# Antibody design review: ICEBs1 excisionase

An arginine near the C-terminus of ICEBs1 excisionase, from Bacillota, marks this binding site, a largely helical surface where charged side chains border hydrophobic ones. The binder is an antibody Fv. Every structure and outcome described here comes from a computational model, so the effects are plausible but have not been measured.

Target sequence: MNAKTDDVFVRSAELQEMLGVKRTKAFLIIKQLNKELADKGYITIRGRVPRKYFYERLGIVGAKA

Starting Fv: VH: QVQLVQSGAEVKKPGSSVKVSCKASGGTLRLLLISWVRQAPGQGLEWMGWIMPVQDKINYAQKFQGRVIITADESSNTAYMELNSLKSEDTAVYYCAKELNEINPKTGRLITTGFDIWGQGTMVTVSS VL: DIVLTQTPLSLPVSLGDQASISCRSSQSLVDSYGNTYLHWYLQKPGQSPKLLIYKASNRASGVPDRFSGSGSGTDFTLKISRVEAEDLGVYFCSQNFKESSITFGAGTKLELK

A model of the two together, with the target as the first chain:
Amino acid sequence: MNAKTDDVFVRSAELQEMLGVKRTKAFLIIKQLNKELADKGYITIRGRVPRKYFYERLGIVGAKA
Amino acid sequence: QVQLVQSGAEVKKPGSSVKVSCKASGGTLRLLLISWVRQAPGQGLEWMGWIMPVQDKINYAQKFQGRVIITADESSNTAYMELNSLKSEDTAVYYCAKELNEINPKTGRLITTGFDIWGQGTMVTVSS
Amino acid sequence: DIVLTQTPLSLPVSLGDQASISCRSSQSLVDSYGNTYLHWYLQKPGQSPKLLIYKASNRASGVPDRFSGSGSGTDFTLKISRVEAEDLGVYFCSQNFKESSITFGAGTKLELK
């Protein structure tokens, strides 16, 4: 698995692999996170979530260089 | 920043149960691994179990298997630990803590490491 | 269960001293990808533990660079280059190599002489 971790957005396929979940749950997670962003007044895009926000909500430490 | 805020101190009788809450803010509980760790007065740290809701996984330390129930309520962003059949030796401060998530660069999969965020602790006193 | 043995259990120091704390594991904490699952915490009196070092050598956010971790496989060391008053407390190592069995060392109390 290569190269896509630097993309601004996380989509279903990457999320499935990263978290070990199937498509339905991956879609629900993206939807939940986008609802959180929308409730904060941000514009969201269906089917993808900003990588920075996803990592923040996962509590991930470590910057990407 | 993730924060974990626990319910208040409790005094319990032997044989009863206690349920301690751990509310997450700044994070999405479904995506976190939440452990419960206790510390008896003057003693070291003892891991009790963890829950990771996104993977539908729960693990309990063997010592507590059958007495501890760990749950998560995603709608309130709150995890719970219930300890049954309390004894005086269960007197301790109970902590929730989240494990630090990282992405394994070789596999692209999530791994967890140390406990980077801890709740403030909940004192549970068991006395007759 | 994986046993972690800390030495010493009590470490009296003067402010400004270098301090060194050891943690030995009953088995290797390195996975097939080279990740090391040994972590260090400081617990000050009346407070929750705080993460200092994760994966043997990585400082957690906000941890001063006077703290450093090292070691391999089964033998690990935490060093404090110049002890300050805020560093006093109990230091624990922990491992999460097996997801179903997390353990801690007994602790090392760093205290003034």

Numbering is sequential along each chain and follows no antibody scheme. The parent is the best design so far.

At the start, that arginine, target Arg57, hydrogen-bonds to heavy Gly26, Gly27 and Thr28 in CDR-H1. CDR-H2 lies by target Lys25 and Ile29, while CDR-H3 reaches target Met18 and the stretch from Leu58 to Val61.

## CDR-H3 and its neighboring loops

Heavy R30G+N101D is disfavored by the calculation. In the parent, heavy Arg30 hydrogen-bonds to target Gln32, and heavy Asn101 to the backbone of target Leu58. The mutant cannot be placed reliably, but aspartate lacks the hydrogen-bond donor that this backbone may need.

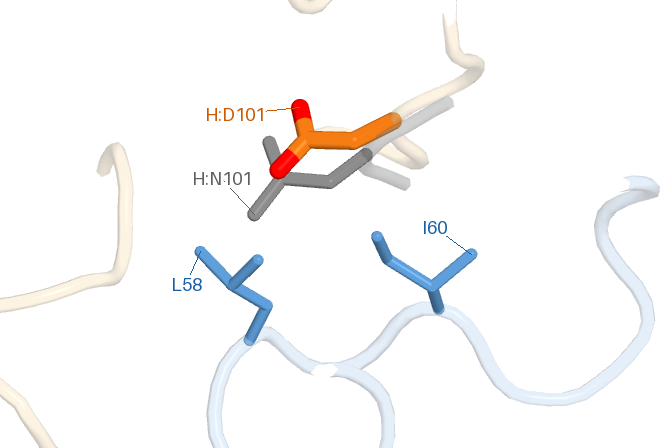
Heavy N101D, with the old side chain gray, the new one orange, and target Leu58 and Ile60 blue. In every panel, a dashed line is a polar contact in that particular model; some don't hold up in repeat predictions, and the text doesn't count them.

Heavy L100T+E102L comes out behind in the prediction. Heavy Leu100 rests on target Val61, while heavy Glu102 has no steady partner. Threonine may cover the valine less well, though the mutant's pose is too uncertain to tell.

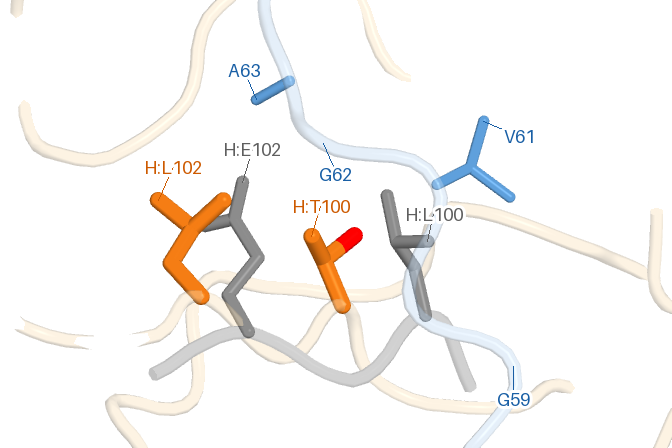
Heavy L100T+E102L beside target Gly59, Val61, Gly62 and Ala63.

The calculation disfavors heavy Q55L+N101Q. Both original side chains hydrogen-bond to target backbone, heavy Gln55 at Leu19 and heavy Asn101 at Leu58. Without a dependable pose, the cause stays open.

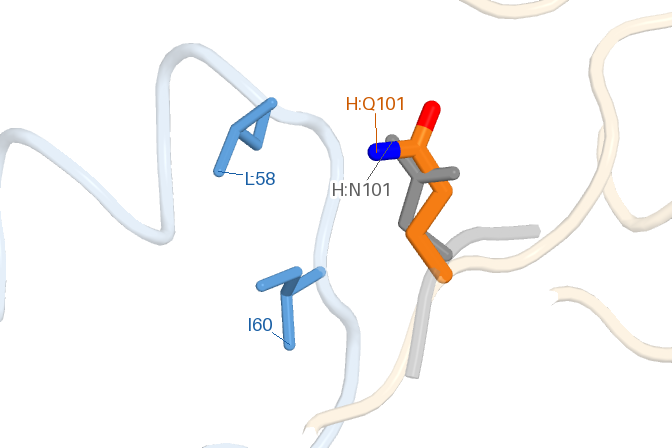
Heavy N101Q near target Leu58 and Ile60.

Heavy R30I+R109K comes out about level in the prediction and is not kept. Heavy Ile30 trades the bond to target Gln32 for packing on Ile29, and heavy Lys109 settles against target Glu17. The pose shifts, adding a salt bridge from heavy Glu74 to target Lys25 but losing two backbone bonds to target Arg57, changes that may cancel.

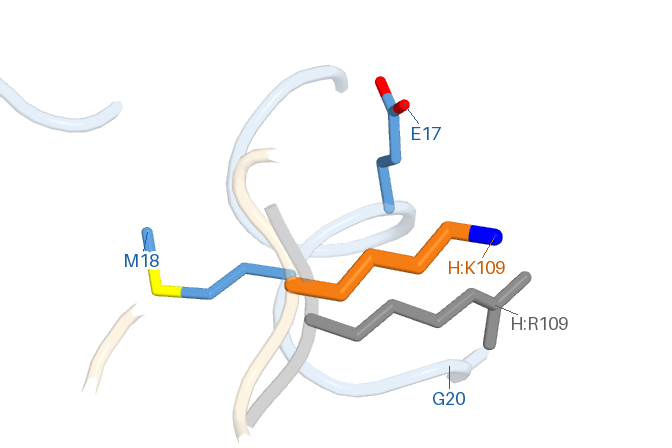
Heavy R109K with target Glu17, Met18 and Gly20.

## The helical face and its edges

Heavy L31Y+M52F+N101K+R109K is predicted to stabilize the complex and becomes the parent. Like the leucine before it, heavy Tyr31 lies against target Leu33, Arg57 and Leu58; it gives up Ile29 and Phe54 but reaches Glu36 with a hydrogen bond. Heavy Lys101 keeps the bond to target Leu58 and pairs its backbone with that of Val61. Heavy Lys109 meets target Glu17, while heavy Phe52 makes no steady contact. The pose shifts, and no single mutation can take the credit.

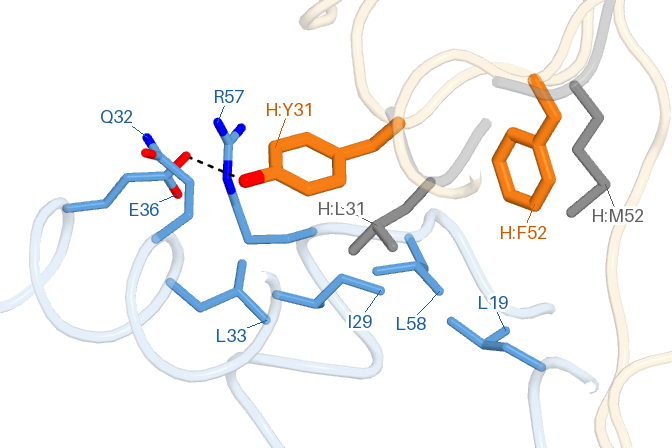
Heavy L31Y+M52F with target Leu19, Ile29, Leu33, Glu36, Arg57 and Leu58.

Heavy T28Q+V54I+G108V+L110W is strongly disfavored by the calculation. Heavy Gln28 leaves target Arg57 for Gln32 and Glu36, and heavy Ile54 and Val108 add contacts. However, heavy Trp110 loses leucine's packing on target Leu19 and Ile60, and heavy Tyr31 lets go of target Glu36 and Arg57. Tryptophan may be too bulky here.

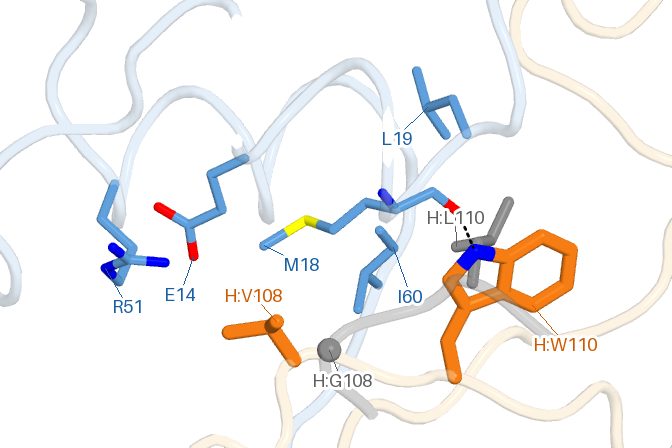
Heavy G108V+L110W near target Glu14, Met18, Leu19 and Ile60.

Heavy K109G falls behind in the prediction. Glycine only grazes target Glu17, against which lysine packs, and heavy Tyr31 loses target Glu36. Removing a positive side chain beside an acid, or loosening the loop, could explain the cost.

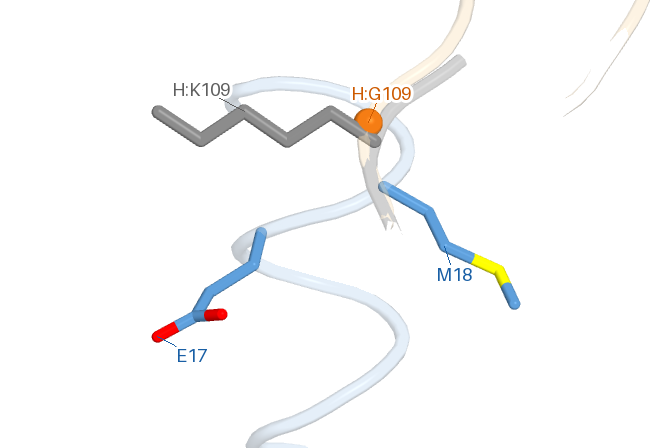
Heavy K109G beside target Glu17 and Met18.

Heavy Y31L+Q55L+K101N+P105S is predicted to destabilize the complex. Heavy Leu31 retains only target Leu58 among tyrosine's partners, a plausible source of the loss. Heavy Leu55 meets target Leu19, heavy Asn101 preserves the bonds to target backbone, and heavy position 105 still has no steady contact.

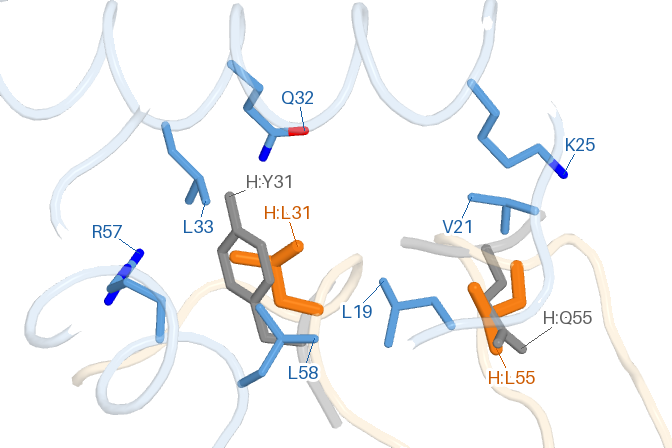
Heavy Y31L+Q55L with target Leu19, Val21, Leu33, Arg57 and Leu58.

The prediction puts heavy D56N+G108S behind the parent. Heavy Asp56 lies against target Lys25, which asparagine hardly reaches, suggesting that the negative charge matters. Heavy position 108 only brushes target Met18 either way.

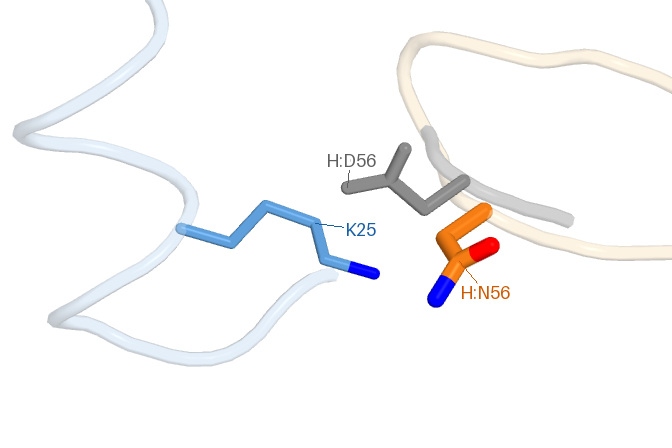
Heavy D56N next to target Lys25.

Heavy Y31F+V54R comes out far behind in the prediction, with no trustworthy pose. The mutations remove the hydroxyl that bonds to target Glu36 and put a long, charged side chain where heavy Val54 meets the hydrophobic target Ile29.

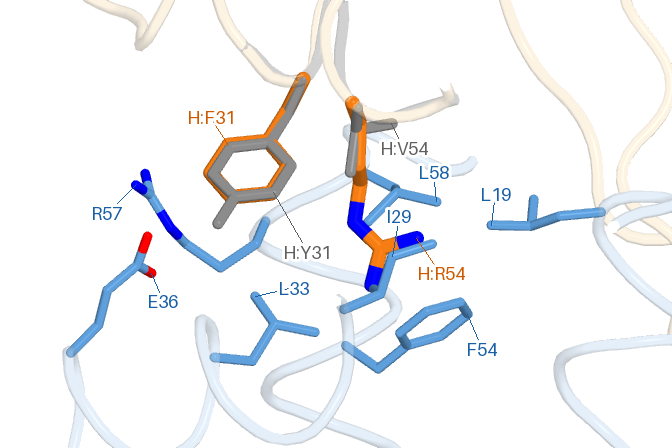
Heavy Y31F+V54R laid onto the parent's pose, with target Ile29, Leu33, Glu36 and Leu58.

Heavy Y31F alone leaves the prediction essentially unchanged, and the parent keeps tyrosine. Phenylalanine loses target Glu36 but still covers Leu33, Arg57 and Leu58. The hydroxyl therefore looks dispensable, which points to heavy V54R as the previous mutant's liability.

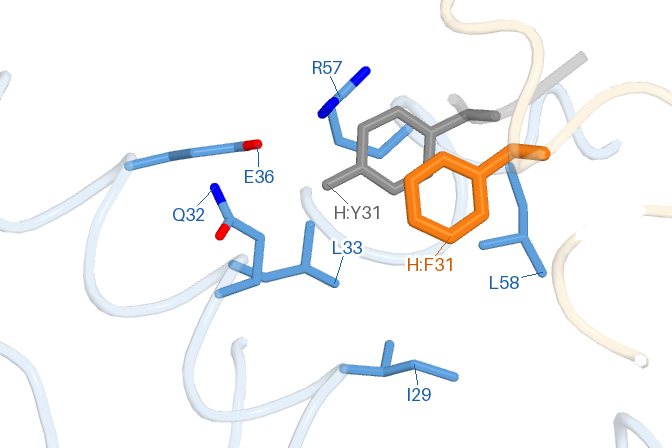
Heavy Y31F among target Leu33, Glu36, Arg57 and Leu58.

## The target's C-terminal loop and adjoining helices

Heavy K101V is predicted to destabilize the complex severely. Heavy Lys101 bonds to the backbone of target Leu58 and Val61, whereas the mutant finds no reliable pose. Valine's side chain cannot donate a hydrogen bond, and its branching may also crowd the loop.

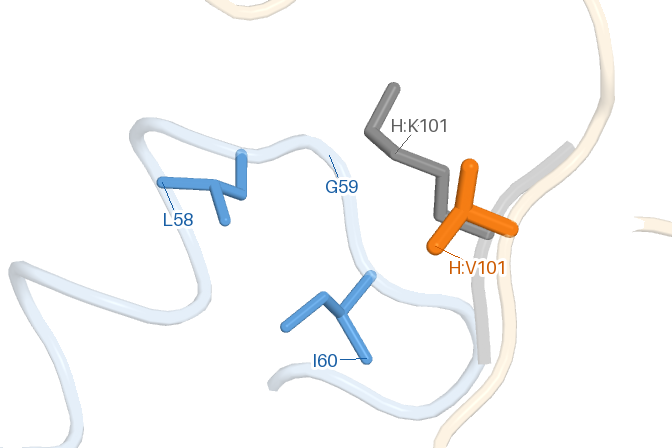
Heavy K101V beside target Leu58, Gly59 and Ile60.

The calculation strongly disfavors heavy R30D+E102G+I103H combined with light Y54G. Heavy Gly102 loses glutamate's packing on target Val61. Heavy His103 keeps target Met18 and bonds to Tyr55 but abandons Ile60, possibly a poor exchange on a hydrophobic patch. Heavy Arg30 and light Tyr54 have only marginal contacts to lose, though indirect effects remain possible.

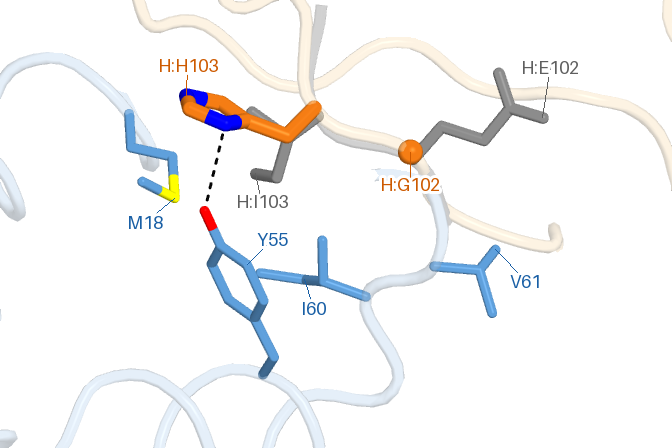
Heavy E102G+I103H with target Met18, Tyr55, Ile60 and Val61.

Heavy Y31F+L110Y comes out behind in the prediction. Heavy Phe31 stays on the helical face, while heavy Tyr110 holds target Met18 and Leu19 but loses Ile60. Since Y31F alone is neutral, the larger ring at heavy position 110 is the likely cause.

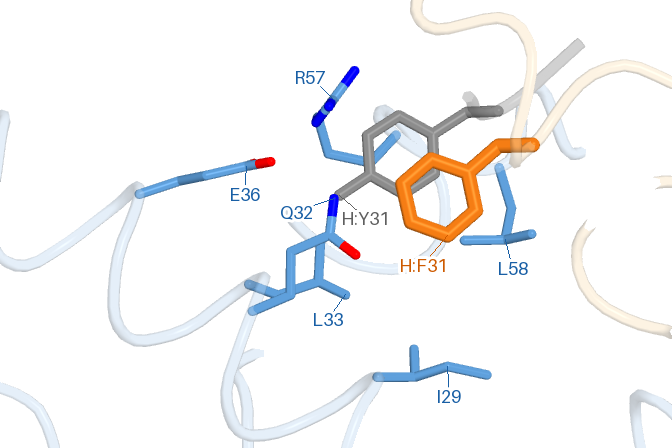
Heavy Y31F with target Ile29, Gln32, Leu33, Arg57 and Leu58.

## Where CDR-H2 and CDR-H3 meet the target

Heavy Q55L+K101N is favored by the calculation and becomes the parent. Heavy Leu55 replaces a hydrogen bond to the backbone of target Leu19 with packing against that residue. Heavy Asn101 keeps both bonds to target backbone and moves its packing from Leu58 to Ile60. The earlier mutant containing this pair evidently suffers from heavy Y31L, P105S or both.

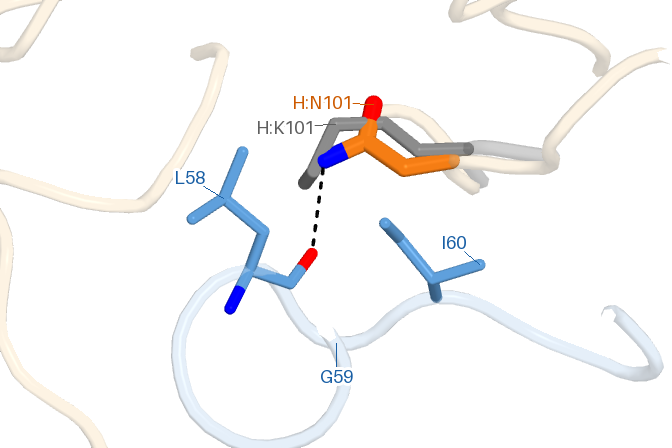
Heavy K101N near target Leu58, Gly59 and Ile60.

Heavy F52L+I103V falls far behind in the prediction. Heavy Val103 touches target Met18, Tyr55 and Ile60 just as isoleucine does, and heavy position 52 loses only a glancing contact with target Leu58. The contacts do not explain so large a drop.

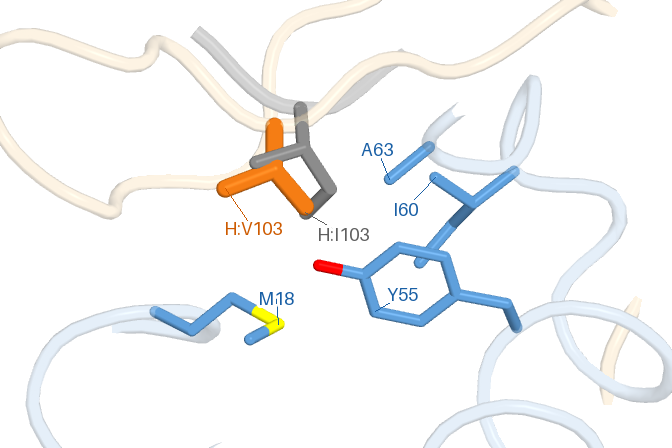
Heavy I103V among target Met18, Tyr55, Ile60 and Ala63.

Heavy N101K comes out ahead in the prediction and is carried forward. Lysine keeps the bonds to target Leu58 and Val61 while giving up Ile60, and heavy Leu55 now also reaches target Val21, so the benefit may be indirect. This design differs from the earlier heavy Lys101 parent only by heavy Q55L, which supports that leucine as a gain in its own right.

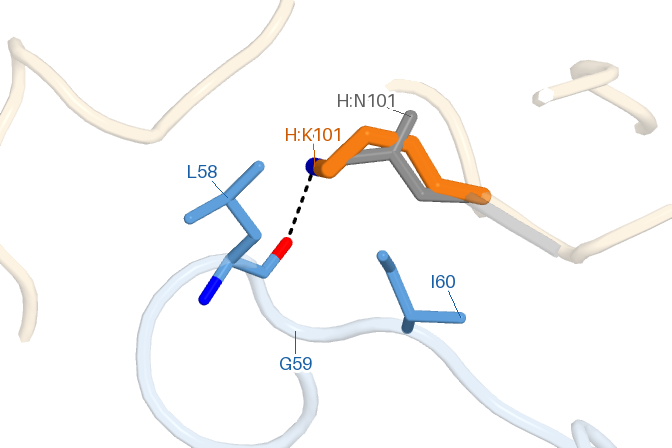
Heavy N101K beside target Leu58, Gly59 and Ile60.

Heavy Y31H+D56N+G108K+L110F is predicted to destabilize the complex greatly. It alters the ring on target Leu33, the salt bridge to Lys25, the glycine beside Met18 and the leucine on Leu19 and Ile60. No credible pose emerges, and the effects cannot be separated.

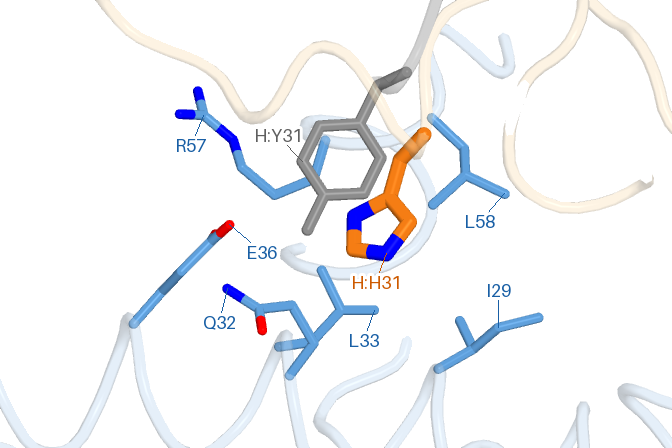
Heavy Y31H near target Leu33, Glu36, Arg57 and Leu58.

## The whole interface

The best design carries heavy L31Y+M52F+Q55L+N101K+R109K with an unchanged light chain. It comes out far ahead of the start in the prediction, and its interface is modelled with confidence.

Final Fv: VH: QVQLVQSGAEVKKPGSSVKVSCKASGGTLRYLLISWVRQAPGQGLEWMGWIFPVLDKINYAQKFQGRVIITADESSNTAYMELNSLKSEDTAVYYCAKELKEINPKTGKLITTGFDIWGQGTMVTVSS VL: DIVLTQTPLSLPVSLGDQASISCRSSQSLVDSYGNTYLHWYLQKPGQSPKLLIYKASNRASGVPDRFSGSGSGTDFTLKISRVEAEDLGVYFCSQNFKESSITFGAGTKLELK

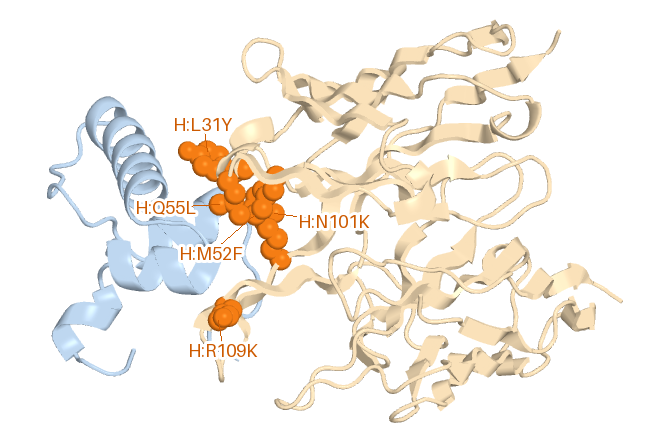
The final complex, with the target pale blue, the binder pale orange and side chains that differ from the start as orange spheres.

The predictions favor hydrophobic heavy-chain contacts supported by a few polar anchors. In CDR-H1, they favor tyrosine or phenylalanine at position 31, over target Leu33, Arg57 and Leu58, with heavy Thr28 bonding to target Arg57. In CDR-H2, they favor compact Val54 on target Ile29, Leu55 on target Leu19 and Val21, and acidic Asp56 opposite target Lys25.

In CDR-H3, position 101 does best with lysine, followed by asparagine, both able to donate a hydrogen bond to the backbone of target Leu58. Heavy Ile103 and Leu110 supply aliphatic packing around target Met18, Leu19 and Ile60.

The clearest heavy-chain changes to avoid are valine at 101 and glycine at 109, followed by arginine at 54 and aromatics at 110. Heavy Phe52, Asp56 and Ile103 are also worth keeping, although the predictions against replacing them come only from combined mutations.